The target is an ester cyclase from Caballeronia.

Target sequence: MQLILSDIYRGYIACLNAQDWPNLGTFVHDTLHYNERALTLDDYREMLKKDFREIPDLFFDIRLLIEAPPRIAARLRFECAPKAVFMGLRIDGKRVVFCENVFYEFREGKIDTVWSVIDKAAIEAQL

Starting binder sequence: QKVLTPRERRRRKNQKFYAVFQAKMEIKNGKKPDGGSGTVKYLAALFEEDDDEDEDILRLLAALIAAAQ

Folding the sequences together gives this model.
Amino acid sequence: MQLILSDIYRGYIACLNAQDWPNLGTFVHDTLHYNERALTLDDYREMLKKDFREIPDLFFDIRLLIEAPPRIAARLRFECAPKAVFMGLRIDGKRVVFCENVFYEFREGKIDTVWSVIDKAAIEAQL
Amino acid sequence: QKVLTPRERRRRKNQKFYAVFQAKMEIKNGKKPDGGSGTVKYLAALFEEDDDEDEDILRLLAALIAAAQ
Repeated sequence: MQLILSDIYRGYIACLNAQDWPNLGTFVHDTLHYNERALTLDDYREMLKKDFREIPDLFFDIRLLIEAPPRIAARLRFECAPKAVFMGLRIDGKRVVFCENVFYEFREGKIDTVWSVIDKAAIEAQL
Repeated sequence: QKVLTPRERRRRKNQKFYAVFQAKMEIKNGKKPDGGSGTVKYLAALFEEDDDEDEDILRLLAALIAAAQ
């Protein structure tokens, strides 16, 4: 039974939203490149866990999904209230709306590389 | 009945997709489904309470039902 790449990606996003950290390795290789930095799966897991601790109501909402195997391009929308500082901006629980544009390259059905840009300027304009 | 905010609806839709995805991955990995039809019945009952069904979720569920046969 073969899953298409977009199903795998939606599974990955659902895994994040469920905070199903033990199963993150289903979707992400043991090592990956994130914005040109080499990370282990454990590094990546801890980065995401930290994001959820700092933003308790974090939810990844896919607004655009483009599949061109072995690549996915997505636009993710967030409407959330970071508790204190996020991306160097003091938010202190204010509800903000922003997007992330992100590219992924998959290898053998798992994420190998991530290029992410979060619209920090949009957040800053709401403060 | 219950009224969901748009945010709650998106979260619920995400949870449903993940449940079906996980069940499908268990079968693909050779794990015995927990009585195959029981899992599918549970998932189907979960969807009966929702008026707005995602086409991708329904496609994935149909594939799961076919695999459990």

All structures and effects on binding described here came from computation, and none was measured in an experiment.

The first design, Y18I, underperformed the starting binder in silico by a wide margin. Y18, on the binder's first helix, had lain against target A14, C15, A18 and D20 and formed a hydrogen bond with D20. With isoleucine, no reliable complex was predicted. A short, branched side chain probably could not cover the same surface, and it had no polar group to offer the aspartate.

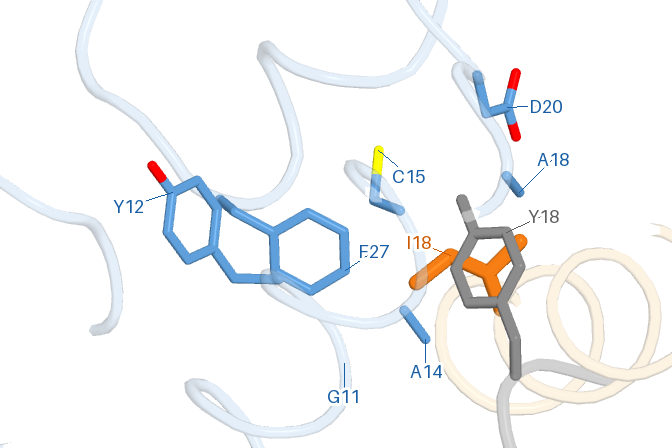
Y18I near target A14, C15, A18 and D20, with the old side chain in gray, the new one in orange and target residues in blue. Dashes in these pictures mark polar contacts in a single prediction; the text follows the consensus of the predictions, so the two can differ.

With F17L/F21L/D54A, predicted affinity fell steeply. On the first helix, F17 had rested on target D7, R10 and G11, and F21 on target L3, D7, I8, G11 and F27. Binder D54, in a loop, had formed a salt bridge with target R10. The variant could not be placed with confidence. Losing the broad aromatic faces was a plausible cause, although the substitutions could not be judged separately.

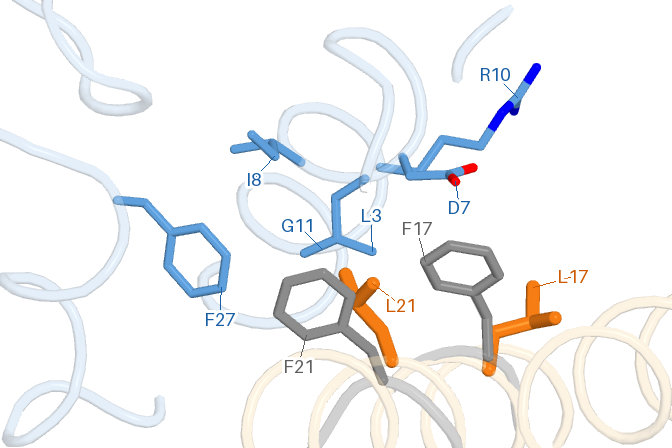
F17L and F21L among target L3, D7, I8, R10, G11 and F27.

K28Y left predicted affinity about where it had been. Binder K28, on the first helix, had only grazed target M1, and tyrosine similarly brushed M1 and Q2. Elsewhere, binder R11 and N14 gained hydrogen bonds to the target backbone, while binder R7 lost one and binder R10 lost its salt bridge with target D61. These shifts brought no net benefit, and the starting binder remained the best design so far.

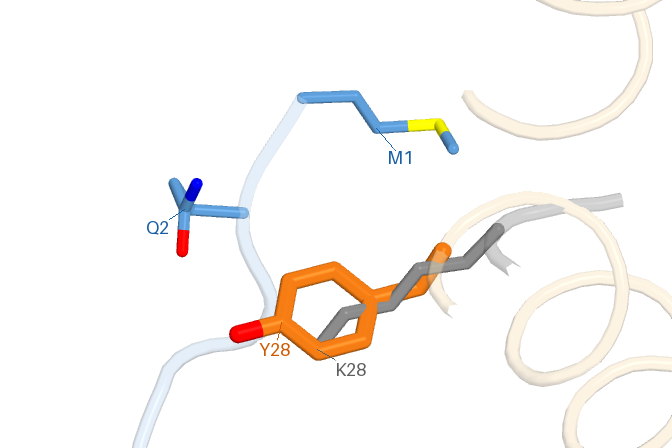
K28Y beside target M1 and Q2.

D56E also performed on a par with the starting binder in silico. On the binder's third helix, either acid lay against target R10 and formed a salt bridge with it, suggesting that a longer side chain was tolerated when the charge was preserved. Binder D54 lost its own bridge to that arginine without evident cost. The substitution was not kept.

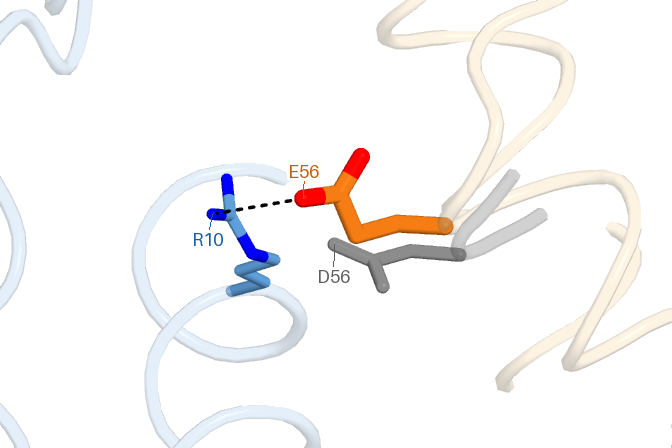
D56E next to target R10.

Y18F was a far poorer predicted binder. Phenylalanine retained the ring that had covered target A14, C15 and A18, yet no dependable binding pose emerged. Since only the hydroxyl had been removed, its hydrogen bond to target D20 was probably central to holding this helix in place.

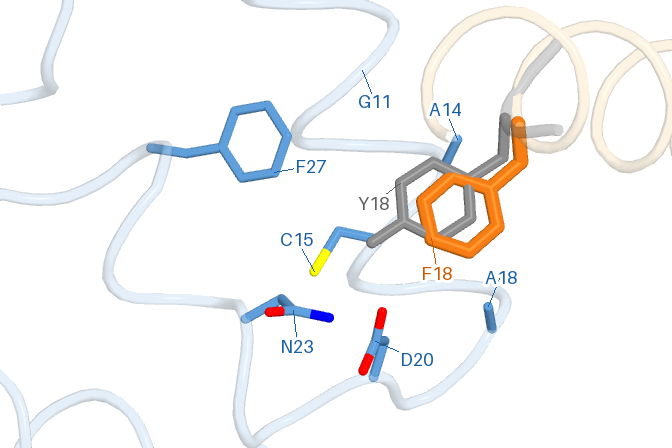
Y18F near target A14, C15, A18, D20 and F27.

N14S/F17Y outperformed the starting binder in silico. Serine at binder position 14 preserved the hydrogen bond to target N17 and the contact with F59, while giving up packing against A14 and N17. Binder Y17 still lay over target R10 and G11, and now formed a hydrogen bond to the backbone of D7. The binder's D54 salt bridge disappeared again. Adding a polar anchor while keeping the ring may have helped, but neither substitution was tested alone. Both were carried forward in the best design so far.

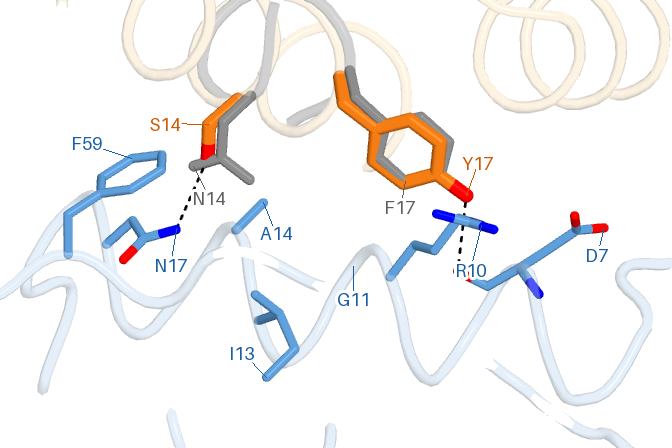
N14S and F17Y with target D7, R10, G11, A14, N17 and F59.

Predicted affinity was essentially unchanged by R9K. Neither arginine nor lysine at this position on the binder's first helix made a lasting contact with the target, and the charge stayed the same. Arginine was retained.

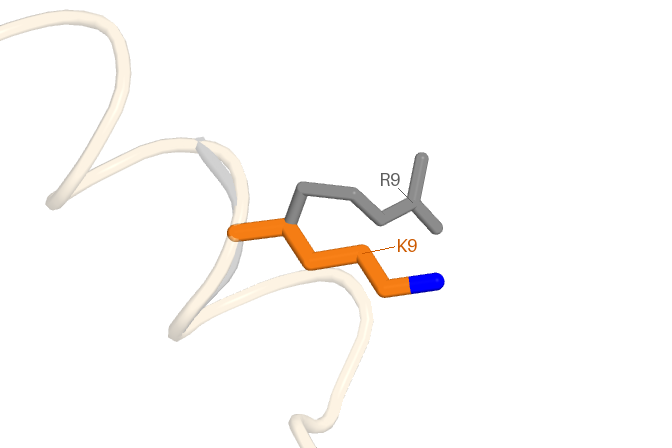
R9K, with no target residue close enough to be drawn.

R7E/R10W/Y18M badly underperformed the best design so far in silico, yielding no trustworthy complex. Binder R7 had formed hydrogen bonds to the target backbone at D57 and E79, and binder R10 had lain on target F59 while pairing with D61. Y18 had by now added target F27 to its contacts. Methionine lacked both its ring and its hydroxyl, which may have been enough to explain the result, so little could be concluded about the arginines.

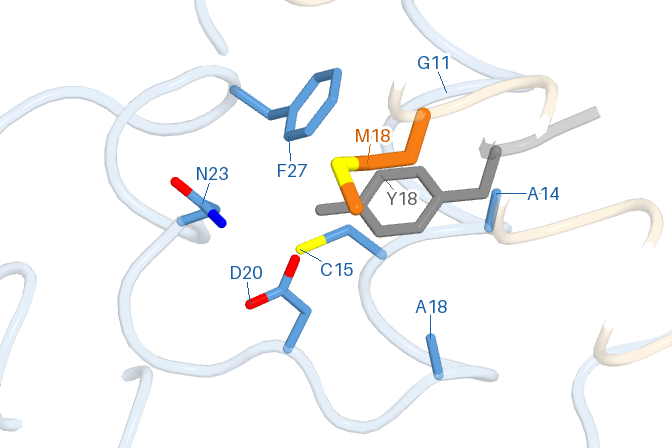
Y18M near target A14, C15, A18, D20 and F27.

For R10Y, predicted affinity fell. Tyrosine maintained the binder's packing against target F59 and D61 but could not form the salt bridge with D61. It also removed a positive charge from the vicinity of target R77, which evidently did not compensate. Charge pairing seemed useful here, although the K28Y model had lost the same bridge without a net penalty. Binder R10 stayed.

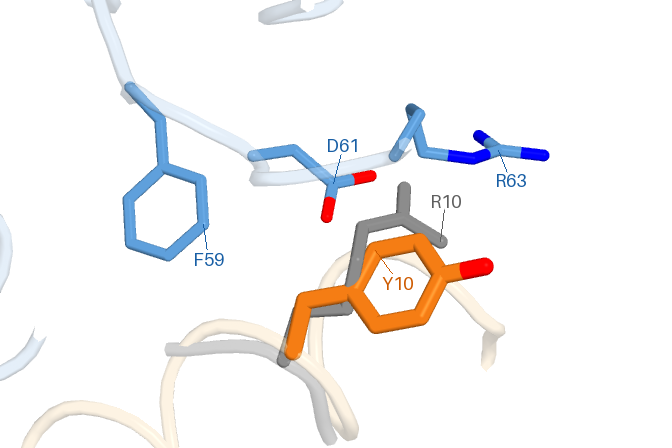
R10Y beside target F59, D61 and R63.

R11K/Y18A/K24R was a much poorer predicted binder, with no convincing pose on the target. Binder R11 had contacted target F59, and binder K24 had contacted target L3. Both replacements preserved a long, positive side chain, whereas alanine removed Y18's ring and its bond to target D20. Given the earlier results at position 18, Y18A was the likeliest cause, though it was not isolated.

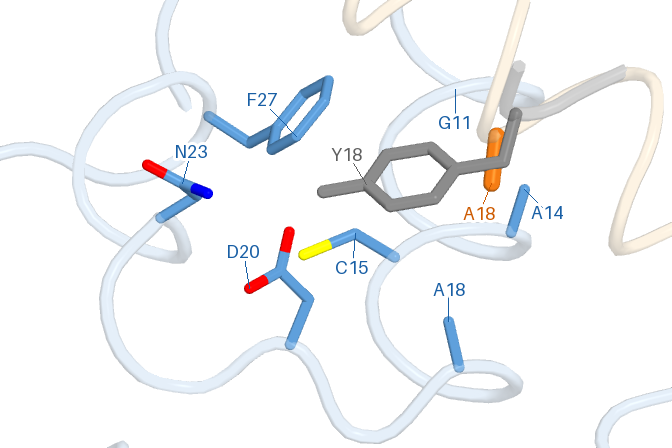
Y18A, laid onto the earlier design's pose, near target A14, C15, A18, D20 and F27.

Predicted affinity fell sharply with F21L/A62I. Binder F21 had occupied the largely nonpolar patch formed by target L3, I8, G11 and F27, while A62, on the third helix, had scarcely reached target M1. No reliable pose remained. Leucine may have been too small to fill the patch, although a bulky, branched isoleucine could also have disturbed the third helix.

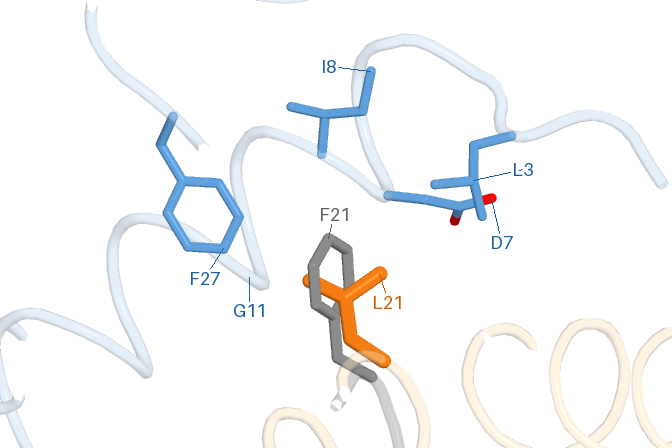
F21L among target L3, D7, I8, G11 and F27.

S14E/F21A/L60R likewise underperformed heavily in silico and could not be modelled confidently on the target. Binder S14 had formed a hydrogen bond with target N17, and binder L60, on the third helix, had lightly touched target L3. Both became larger and charged, while F21 lost its entire ring. Every design that replaced F21 had now fared very poorly, suggesting that the ring mattered, but each had carried other substitutions too.

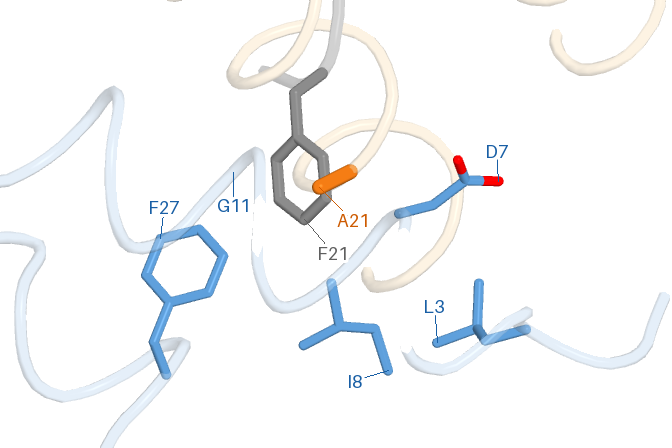
F21A facing target L3, D7, I8, G11 and F27.

Q22K/K24I/A63K was a better predicted binder than the best design so far. On the third helix, A63 had simply rested against target M1. Lysine kept that contact and added a hydrogen bond to the backbone of Q2 and a salt bridge with D7. On the first helix, I24 took over K24's contact with target L3, giving the leucine a nonpolar partner, while K22 gave up Q22's hydrogen bond and only skimmed target D20. Binder L60 also settled against target D7, and binder R59 left target I4 and lay near the like charge of target R10. The new polar contacts of K63 offered a plausible explanation, but the gain could be assigned only to the set, and all three substitutions were kept.

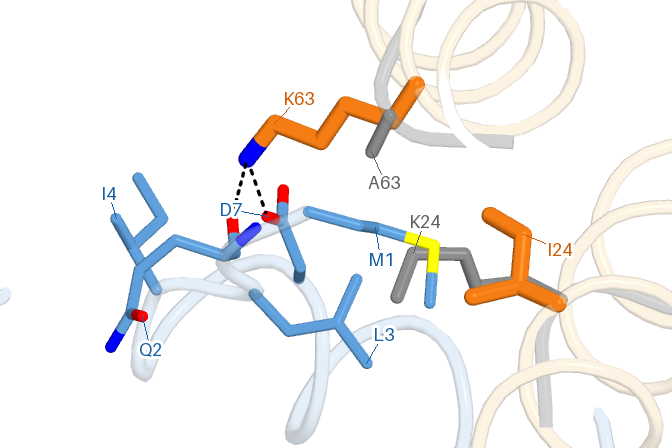
K24I and A63K with target M1, Q2, L3, I4 and D7.

A62Q made no appreciable difference in silico. Binder A62 no longer had a persistent contact with the target, and the longer, polar glutamine found none either. Alanine remained in place.

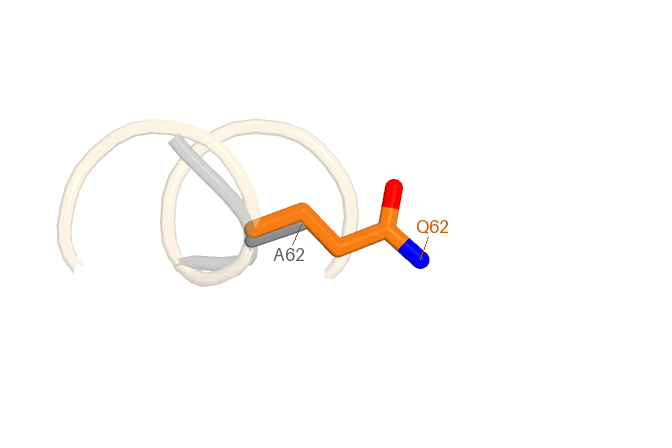
A62Q, with no target residue within drawing range.

L60Q was a poorer predicted binder and was not kept. Leucine had packed against target D7, which glutamine hardly reached. Binder D56 also lost both its packing and its salt bridge with target R10. The leucine may therefore have helped seat the third helix so that its neighbors could meet their partners.

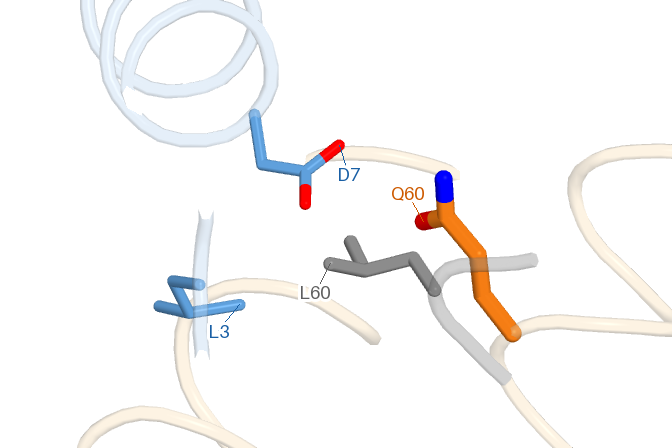
L60Q near target L3 and D7.

With K32L, predicted affinity rose, and the substitution was kept. This position lay in a binder loop, and neither lysine nor leucine made sustained contact with the target. The interface contacts did not explain the improvement.

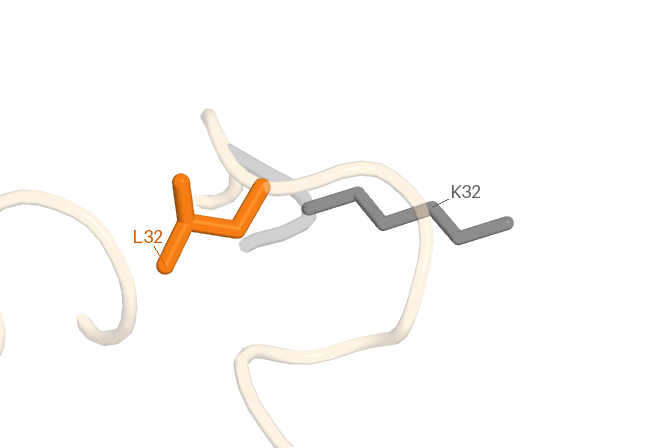
K32L, with no target residue near enough to be shown.

That design was the best overall. It carried N14S/F17Y/Q22K/K24I/K32L/A63K and far outperformed the starting binder in silico, with a confidently predicted interface.

Final binder sequence: QKVLTPRERRRRKSQKYYAVFKAIMEIKNGKLPDGGSGTVKYLAALFEEDDDEDEDILRLLAKLIAAAQ

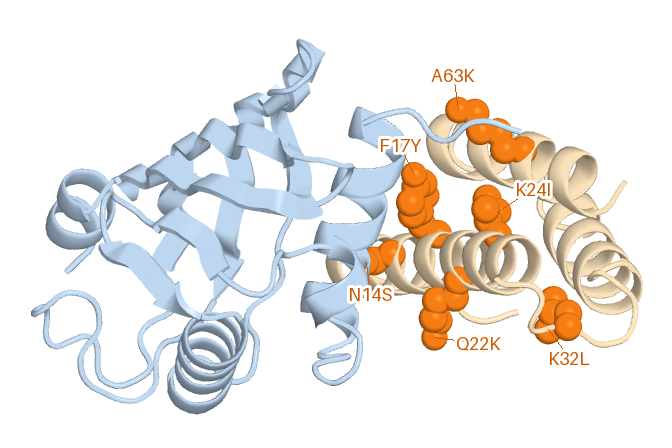
The whole final complex, with the target in pale blue, the binder in pale orange and side chains that differ from the start as orange spheres.

Taken together, the predictions favored a binder whose first helix laid aromatic side chains across the target's helical surface around G11, A14 and C15. The clearest requirement was tyrosine at binder position 18, supplying a ring for packing and a hydroxyl for target D20. Even phenylalanine was insufficient there. Phenylalanine at 21, against target L3, I8 and F27, also appeared worth preserving. As parts of combined substitutions, the predictions favored tyrosine at 17 for the backbone of target D7, serine at 14 for target N17, and isoleucine at 24 for target L3.

Around this core, they favored complementary charges: arginine at binder position 10 for target D61, either acid at 56 for target R10 and, again as part of a set, lysine at 63 for target D7. Leucine was preferred to glutamine at 60 and, for unexplained reasons, to lysine at 32, while the substitutions tried alone at 9, 28 and 62 mattered little. The changes to avoid, by these predictions, were replacing binder Y18, shrinking F21, trading R10's charge for a tyrosine ring and swapping L60 for polar glutamine.